Client: My target is a histidine kinase response regulator hybrid protein from Moritella: MKCLIVEDNRAIALIMTRLVRKTSFERYSDCDHVTCADSVPSALNLLLEQQFDYVFLDLNLSDDLDGLRVLEYVRQQQKNIPIFIVTANNNIATVKQVIQLQPTDYLVKPVSKMNISRCLEKAKMAKTLNVAV

My starting minibinder is: PTPAERREAARREIAELRRKALERLMRMVARIERRRERLERAGGLSPEEIDRELDGGLDRLDDYQDRIVARADAIAAANQ

This is the structural model for those sequences.
């Protein structure tokens, strides 16, 4: 599968990339292909140019909640792609706002291998259903 | 304190735990990246040999992430 990680912190992006590659190899004997974007414009350009099977998205990139622009874009253009929100903050007002845009799941940092494994299972299931239709 | 006050205090404790954990994880990654750069500059090792040299630090990072999530879950469960 092809994964997009949207995260402006290089250390966190490296952590997430390692978790995705390690977990996909352990579960499916095949490392998922990971692409990283560190900004909203970069993420939007990649989503225009390529088809991704799932996305990990930080909401706080350069400005507070500016990552919501990526979620809005995907839901308007690519409604069936799984999007997993990964954020340092889960205050109640932010969660309510984000859920209205129908993310596939909402995770709070730091994430574990088990958290990633559940996300990959959802992404695999969503890809299987799309092929069957 | 009321059950609701206990749950709110637990949420604050978990948030602080996560914040501190993220700071430590970033320091751990920075250390691993500095060591990778030193090994690359020194020469004499393949990329695969460098990856093996870093495995111990990466394993400790993985273990730490798992422990933090487990601790957060335990705090939440104890204060339902």
């Amino acid at each position: 599968m092809k994964c997009l990680i949207v995260e402006d912190n290089r250390a966190i992006a490296l952590i997430m990339t390692r978790l995705v590659r390690k977990t996909s190899f352990e579960r499916y004997s095949d490392c998922d292909h990971v692409t990283c974007a560190d900004s909203v414009p970069s993420a939007l350009n990649l989503l225009l140019e390529q088809q991704f099977d799932y996305v990990f998205l930080d909401l706080n990139l350069s400005d507070d909640l500016d990552g919501l622009r990526v979620l809005e874009y995907v839901r308007q253009q690519q409604k069936n792609i799984p999007i997993f929100i990964v954020t340092a903050n889960n205050n109640i007002a932010t969660v309510k706002q984000v859920i209205q845009l129908q993310p596939t799941d909402y995770l709070v940092k730091p994430v574990s291998k088990m958290n990633i494994s559940r996300c990959l299972e959802k992404a695999k299931m969503a890809k299987t259903l799309n092929v069957a239709v | 304190p009321t059950p609701a006050e206990r749950r709110e205090a637990a949420r604050r404790e978990i948030a602080e735990l996560r914040r501190k954990a993220l700071e430590r994880l970033m320091r751990m990654v920075a250390r691993i990246e500095r060591r990778r750069e030193r090994l690359e500059r020194a020469g004499g090792l393949s990329p695969e040999e460098i990856d093996r040299e870093l495995d111990g630090g990466l394993d400790r990072l993985d273990d730490y992430q798992d422990r933090i999530v487990a601790r957060a879950d335990a705090i939440a469960a104890a204060n339902q």

Consultant: All the structures and binding effects we discuss are computed predictions rather than measurements.

Client: How does mutating the binder's aspartate 62 to arginine change affinity for the target?

Consultant: It probably lowers it. Asp62, on the binder's second helix, forms salt bridges with target Arg18 and Lys22. Arginine would face both with a like charge, and the variant has no reliably predicted bound position.

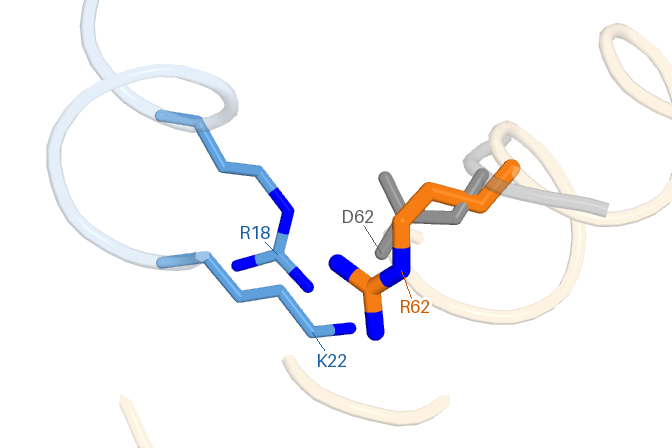
Aspartate 62 to arginine, overlaid on the earlier pose, with the old side chain gray, the new one orange, and target Arg18 and Lys22 blue. The close-ups each come from a single predicted structure, whose polar contacts are dashed; the text goes by what most predictions agree on, which may be fewer bonds.

Client: For binding, is aspartate 66 to glutamine an improvement or a regression?

Consultant: A predicted regression. Asp66 only grazes target Ser112 and Lys113. The variant's placement is uncertain, but losing the negative charge may weaken an attraction to that lysine.

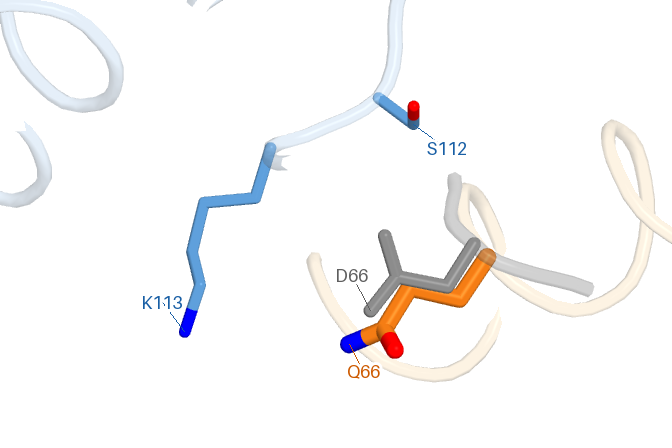
Aspartate 66 to glutamine, overlaid on the earlier pose beside target Ser112 and Lys113.

Client: Is glutamate 23 to alanine worth synthesizing for tighter binding?

Consultant: No, it is predicted to bind worse, with no clear docking. Glu23, on the binder's first helix, makes no lasting contact with the target, so contacts don't explain this result.

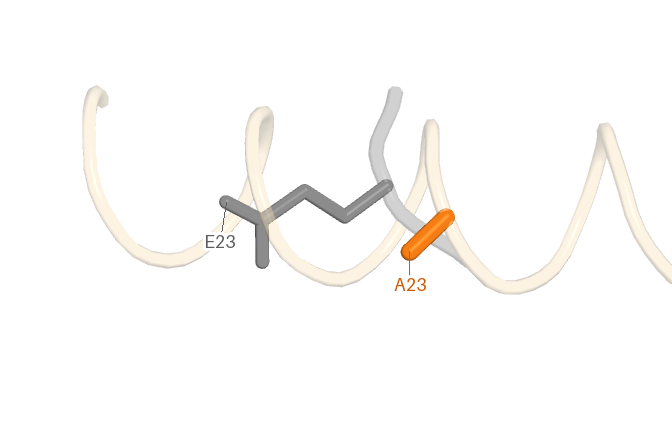
Glutamate 23 to alanine, with no target residue close enough to draw.

Client: What does isoleucine 68 to tyrosine do to affinity?

Consultant: Predicted affinity falls. Ile68 rests against target Pro110. The variant cannot be placed with confidence, perhaps because tyrosine's ring is too bulky there.

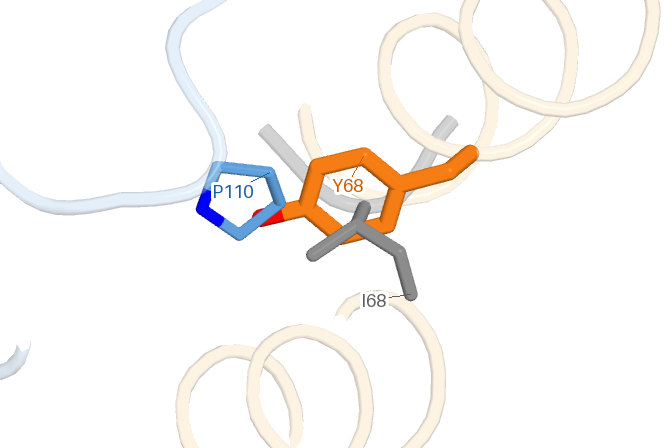
Isoleucine 68 to tyrosine, beside target Pro110.

Client: Is leucine 58 to valine a step forward or back?

Consultant: A step back in predicted binding. Leu58 lies against target Arg18. Valine is shorter and less suited to helices, so it may lose that contact, though its own placement is unresolved.

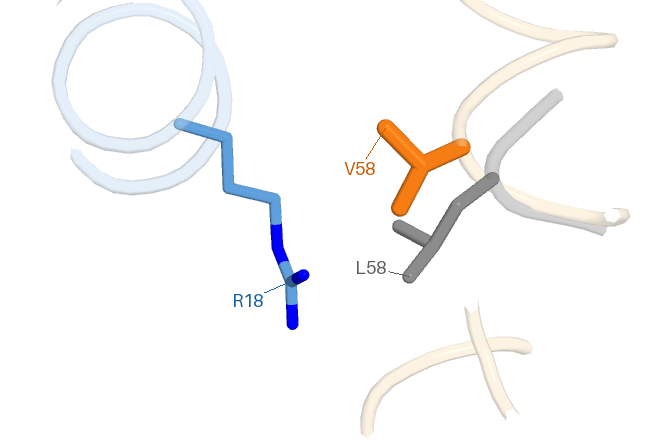
Leucine 58 to valine, beside target Arg18.

Client: Is methionine 26 to histidine worth making?

Consultant: No, weaker binding is expected. Met26 touches target Ala11, and a rigid ring may fit less well than a flexible chain. No dependable complex emerges to confirm that.

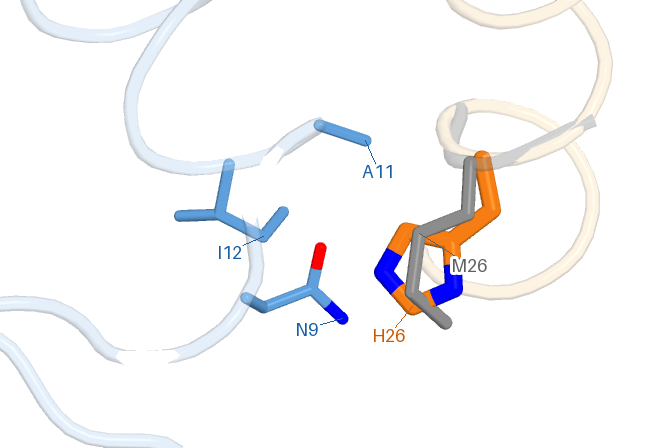
Methionine 26 to histidine, near target Asn9, Ala11 and Ile12.

Client: How does glutamine 65 to methionine affect affinity?

Consultant: It is predicted to lower it. Gln65 hydrogen-bonds to the backbone of target Val111. Methionine lacks the amide for that bond, which may explain its uncertain docking.

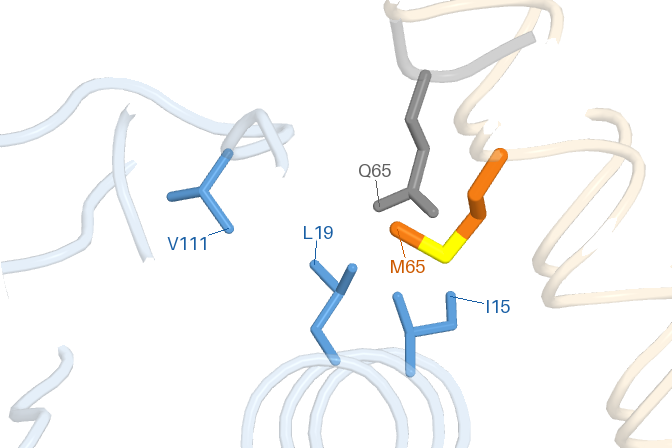
Glutamine 65 to methionine, near target Ile15, Leu19 and Val111.

Client: Is the binder's arginine 18 to glutamine an improvement or a regression?

Consultant: A computed regression. Binder Arg18 lies along target Val108 and Pro110. The shorter glutamine may cover less of that surface, although its contacts cannot be assigned.

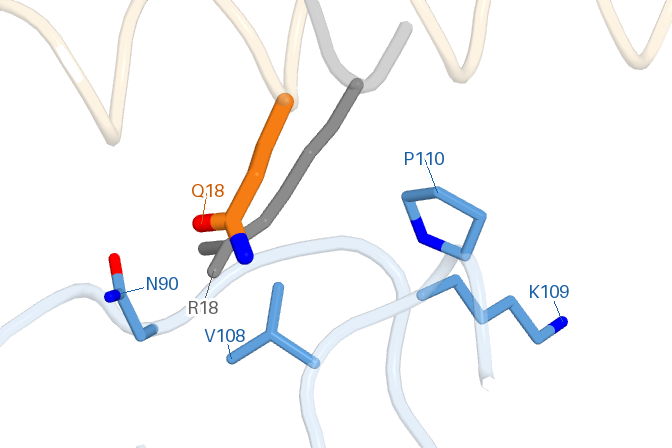
Binder arginine 18 to glutamine, near target Asn90, Val108, Lys109 and Pro110.

Client: Should I synthesize leucine 22 to valine?

Consultant: No, it is expected to bind worse. Leu22 nestles against target Lys109 and Pro110. Valine may fall short of that loop, and the variant finds no convincing fit.

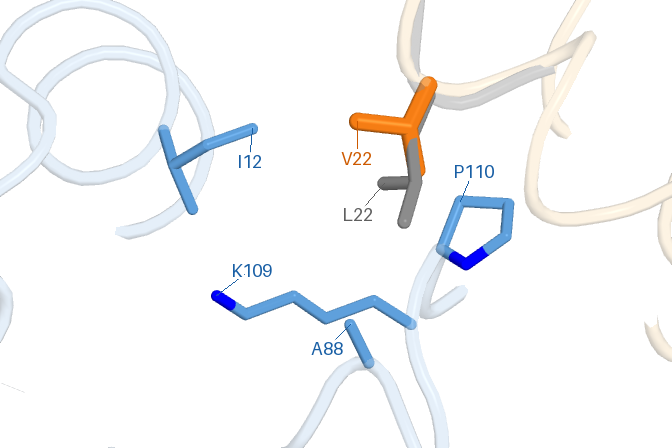
Leucine 22 to valine, overlaid on the earlier pose near target Ile12, Ala88, Lys109 and Pro110.

Client: How does leucine 58 to lysine change affinity?

Consultant: Modelled affinity drops. A neutral contact with target Arg18 gives way to a positive charge that plausibly repels it, and the binding arrangement becomes unclear.

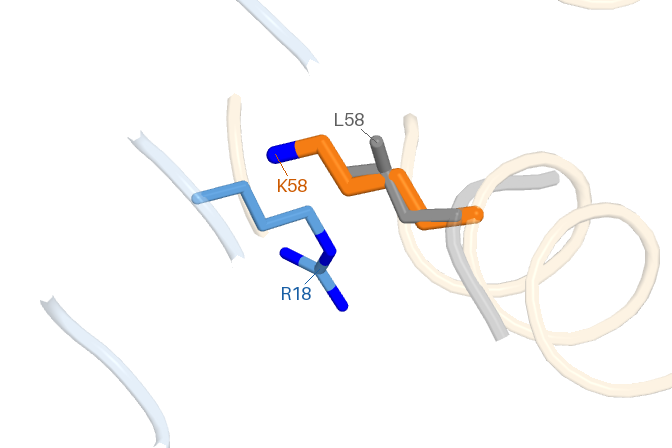
Leucine 58 to lysine, overlaid on the earlier pose beside target Arg18.

Client: Does aspartate 62 to glutamine help or hurt binding?

Consultant: It is predicted to hurt. Glutamine cannot form the salt bridges to target Arg18 and Lys22, and no trustworthy pose results. Since neutral and positive replacements both lose, the negative charge itself seems important.

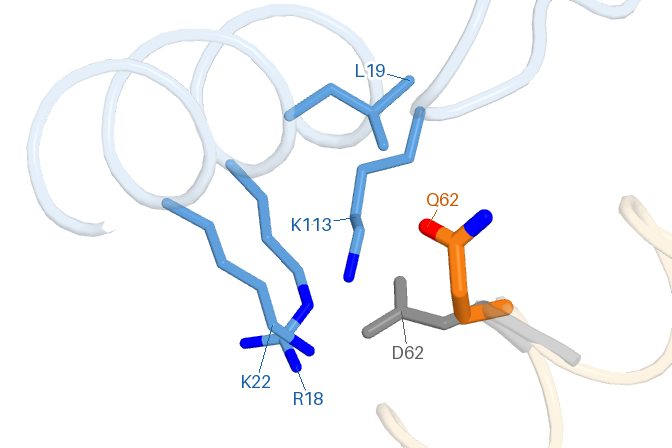
Aspartate 62 to glutamine, overlaid on the earlier pose near target Arg18, Leu19, Lys22 and Lys113.

Client: Is the binder's arginine 18 to tyrosine worth making?

Consultant: No, predicted binding is weaker, so the start remains the best design so far. Tyrosine's placement is doubtful. Together with glutamine, it suggests that target Val108 and Pro110 suit arginine's long, flexible chain.

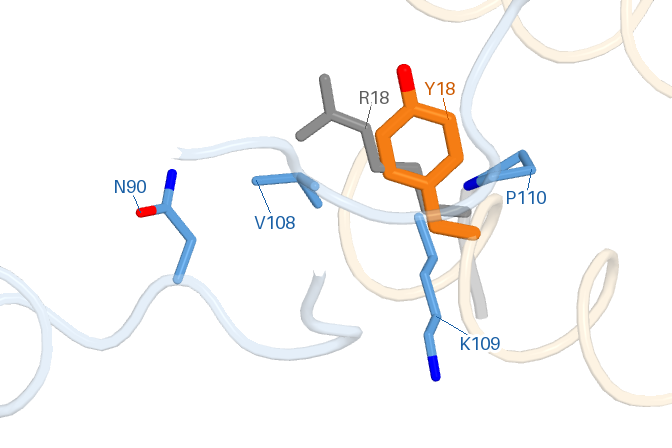
Binder arginine 18 to tyrosine, near target Asn90, Val108, Lys109 and Pro110.

Client: What does leucine 58 to tyrosine do to affinity?

Consultant: It raises predicted affinity greatly, and the mutation is carried forward. Tyr58 meets target Arg18 as leucine does, but an aromatic face can attract a positive side chain, which may explain its advantage over leucine, valine and lysine. Nearby, binder Asp55 gains a salt bridge to target Arg18, and binder Asp59 gains one to target Lys22. Binder Gln65 loses its hydrogen bond to target Val111, so that bond appears dispensable here.

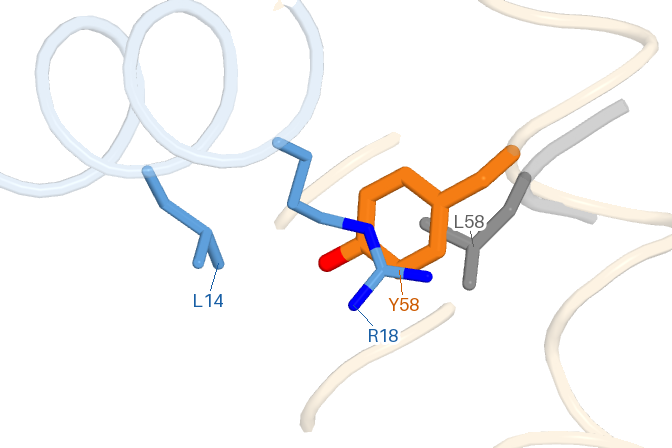
Leucine 58 to tyrosine, near target Leu14 and Arg18.

Client: Is leucine 25 to phenylalanine an improvement or a regression over the best design so far?

Consultant: A large predicted regression, so leucine stays. Leu25 sits against target Pro110. The larger ring may crowd that spot, leaving the variant without a well-defined position.

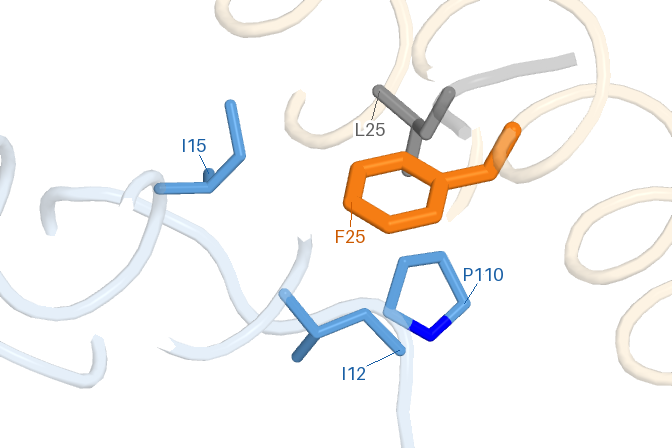
Leucine 25 to phenylalanine, near target Ile12, Ile15 and Pro110.

Client: Is isoleucine 68 to valine worth synthesizing?

Consultant: Probably not; predicted binding is about the same, and isoleucine stays. Valine still reaches target Pro110, so this position seems to tolerate a small trim better than tyrosine's bulk in the earlier round.

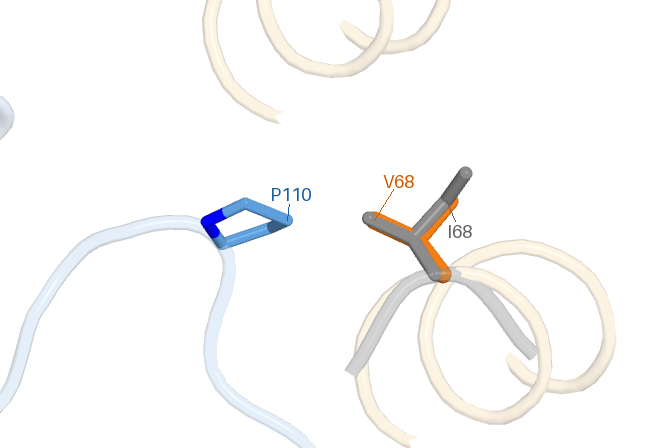
Isoleucine 68 to valine, beside target Pro110.

Client: How does methionine 26 to lysine change affinity?

Consultant: It is predicted to raise it, and Lys26 joins Tyr58 in the best design so far. Where methionine contacts target Ala11, lysine also reaches target Asn9 and Ile12. Unlike histidine, it remains long and flexible, and its charged tip may suit the polar surroundings of Asn9.

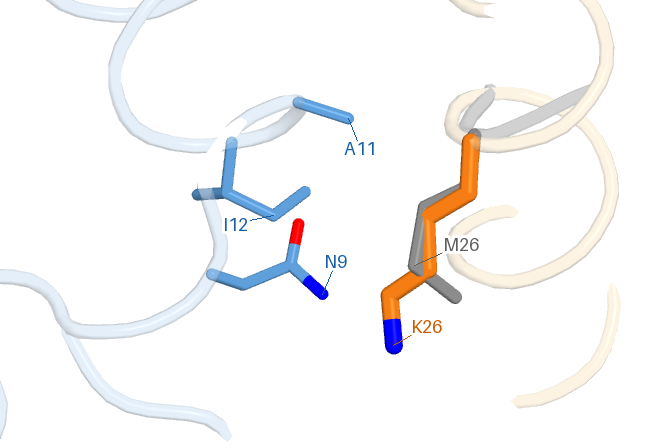
Methionine 26 to lysine, near target Asn9, Ala11 and Ile12.

Client: Is glutamine 65 to phenylalanine a gain or a loss for binding?

Consultant: A large predicted loss, so glutamine stays. Going into this round, Gln65 only brushes target Ile15, Leu19, Pro110 and Val111. Those neighbors are nonpolar, yet phenylalanine, like methionine, gives no reliable complex. The site may need a polar group of modest size.

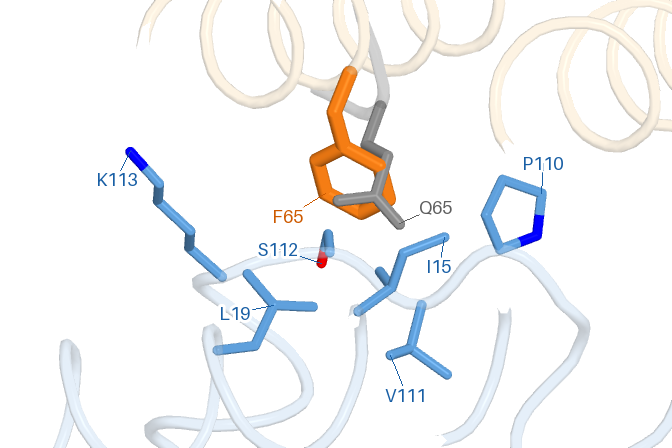
Glutamine 65 to phenylalanine, near target Ile15, Leu19, Pro110 and Val111.

Client: Is leucine 61 to valine worth making for tighter binding?

Consultant: Yes, binding is expected to improve, and the mutation is kept. Val61 retains leucine's contact with target Ile15. Binder Asp59 and Asp62 regain the salt bridges to target Arg18 seen at the start, and Asp62 adds contact with target Leu19, while binder Leu25 leaves target Pro110. The smaller side chain may let the helices settle differently against the target.

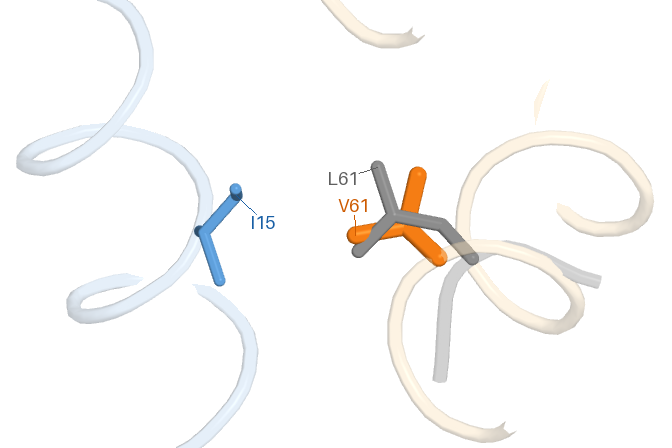
Leucine 61 to valine, beside target Ile15.

Client: Which design comes out best overall?

Consultant: The one combining Tyr58, Lys26 and Val61, which has a confidently modelled interface and far better predicted binding than the start: PTPAERREAARREIAELRRKALERLKRMVARIERRRERLERAGGLSPEEIDRELDGGYDRVDDYQDRIVARADAIAAANQ

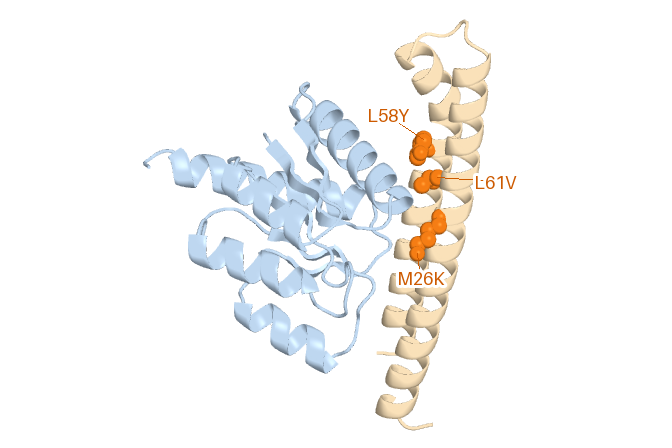
The final complex, with the target pale blue, the binder pale orange, and the side chains that differ from the start as orange spheres.

Client: What does this target want from a binder?

Consultant: The predictions favor an aromatic ring and acidic partners around target Arg18 and Lys22. Binder Tyr58 lies against that arginine, Asp55 forms a salt bridge to it, and Asp59 and Asp62 bridge to both. In the final design, binder Asp63 and Asp66 also pair with target Lys113.

Around target Pro110, they favor the binder's long Arg18, aliphatic Leu22, polar Gln65, and isoleucine or valine at 68. Target Ile15 takes nonpolar side chains from binder Leu25, Val29 and Val61, while target Asn9 is met by the flexible binder Lys26.

They disfavor removing the binder's acids at 62 and 66, putting positive charge at 58 or 62, shortening 18, 22 or 58, and placing aromatic rings at 18, 25, 26, 65 or 68. They also favor keeping binder Glu23, for reasons the contacts don't reveal.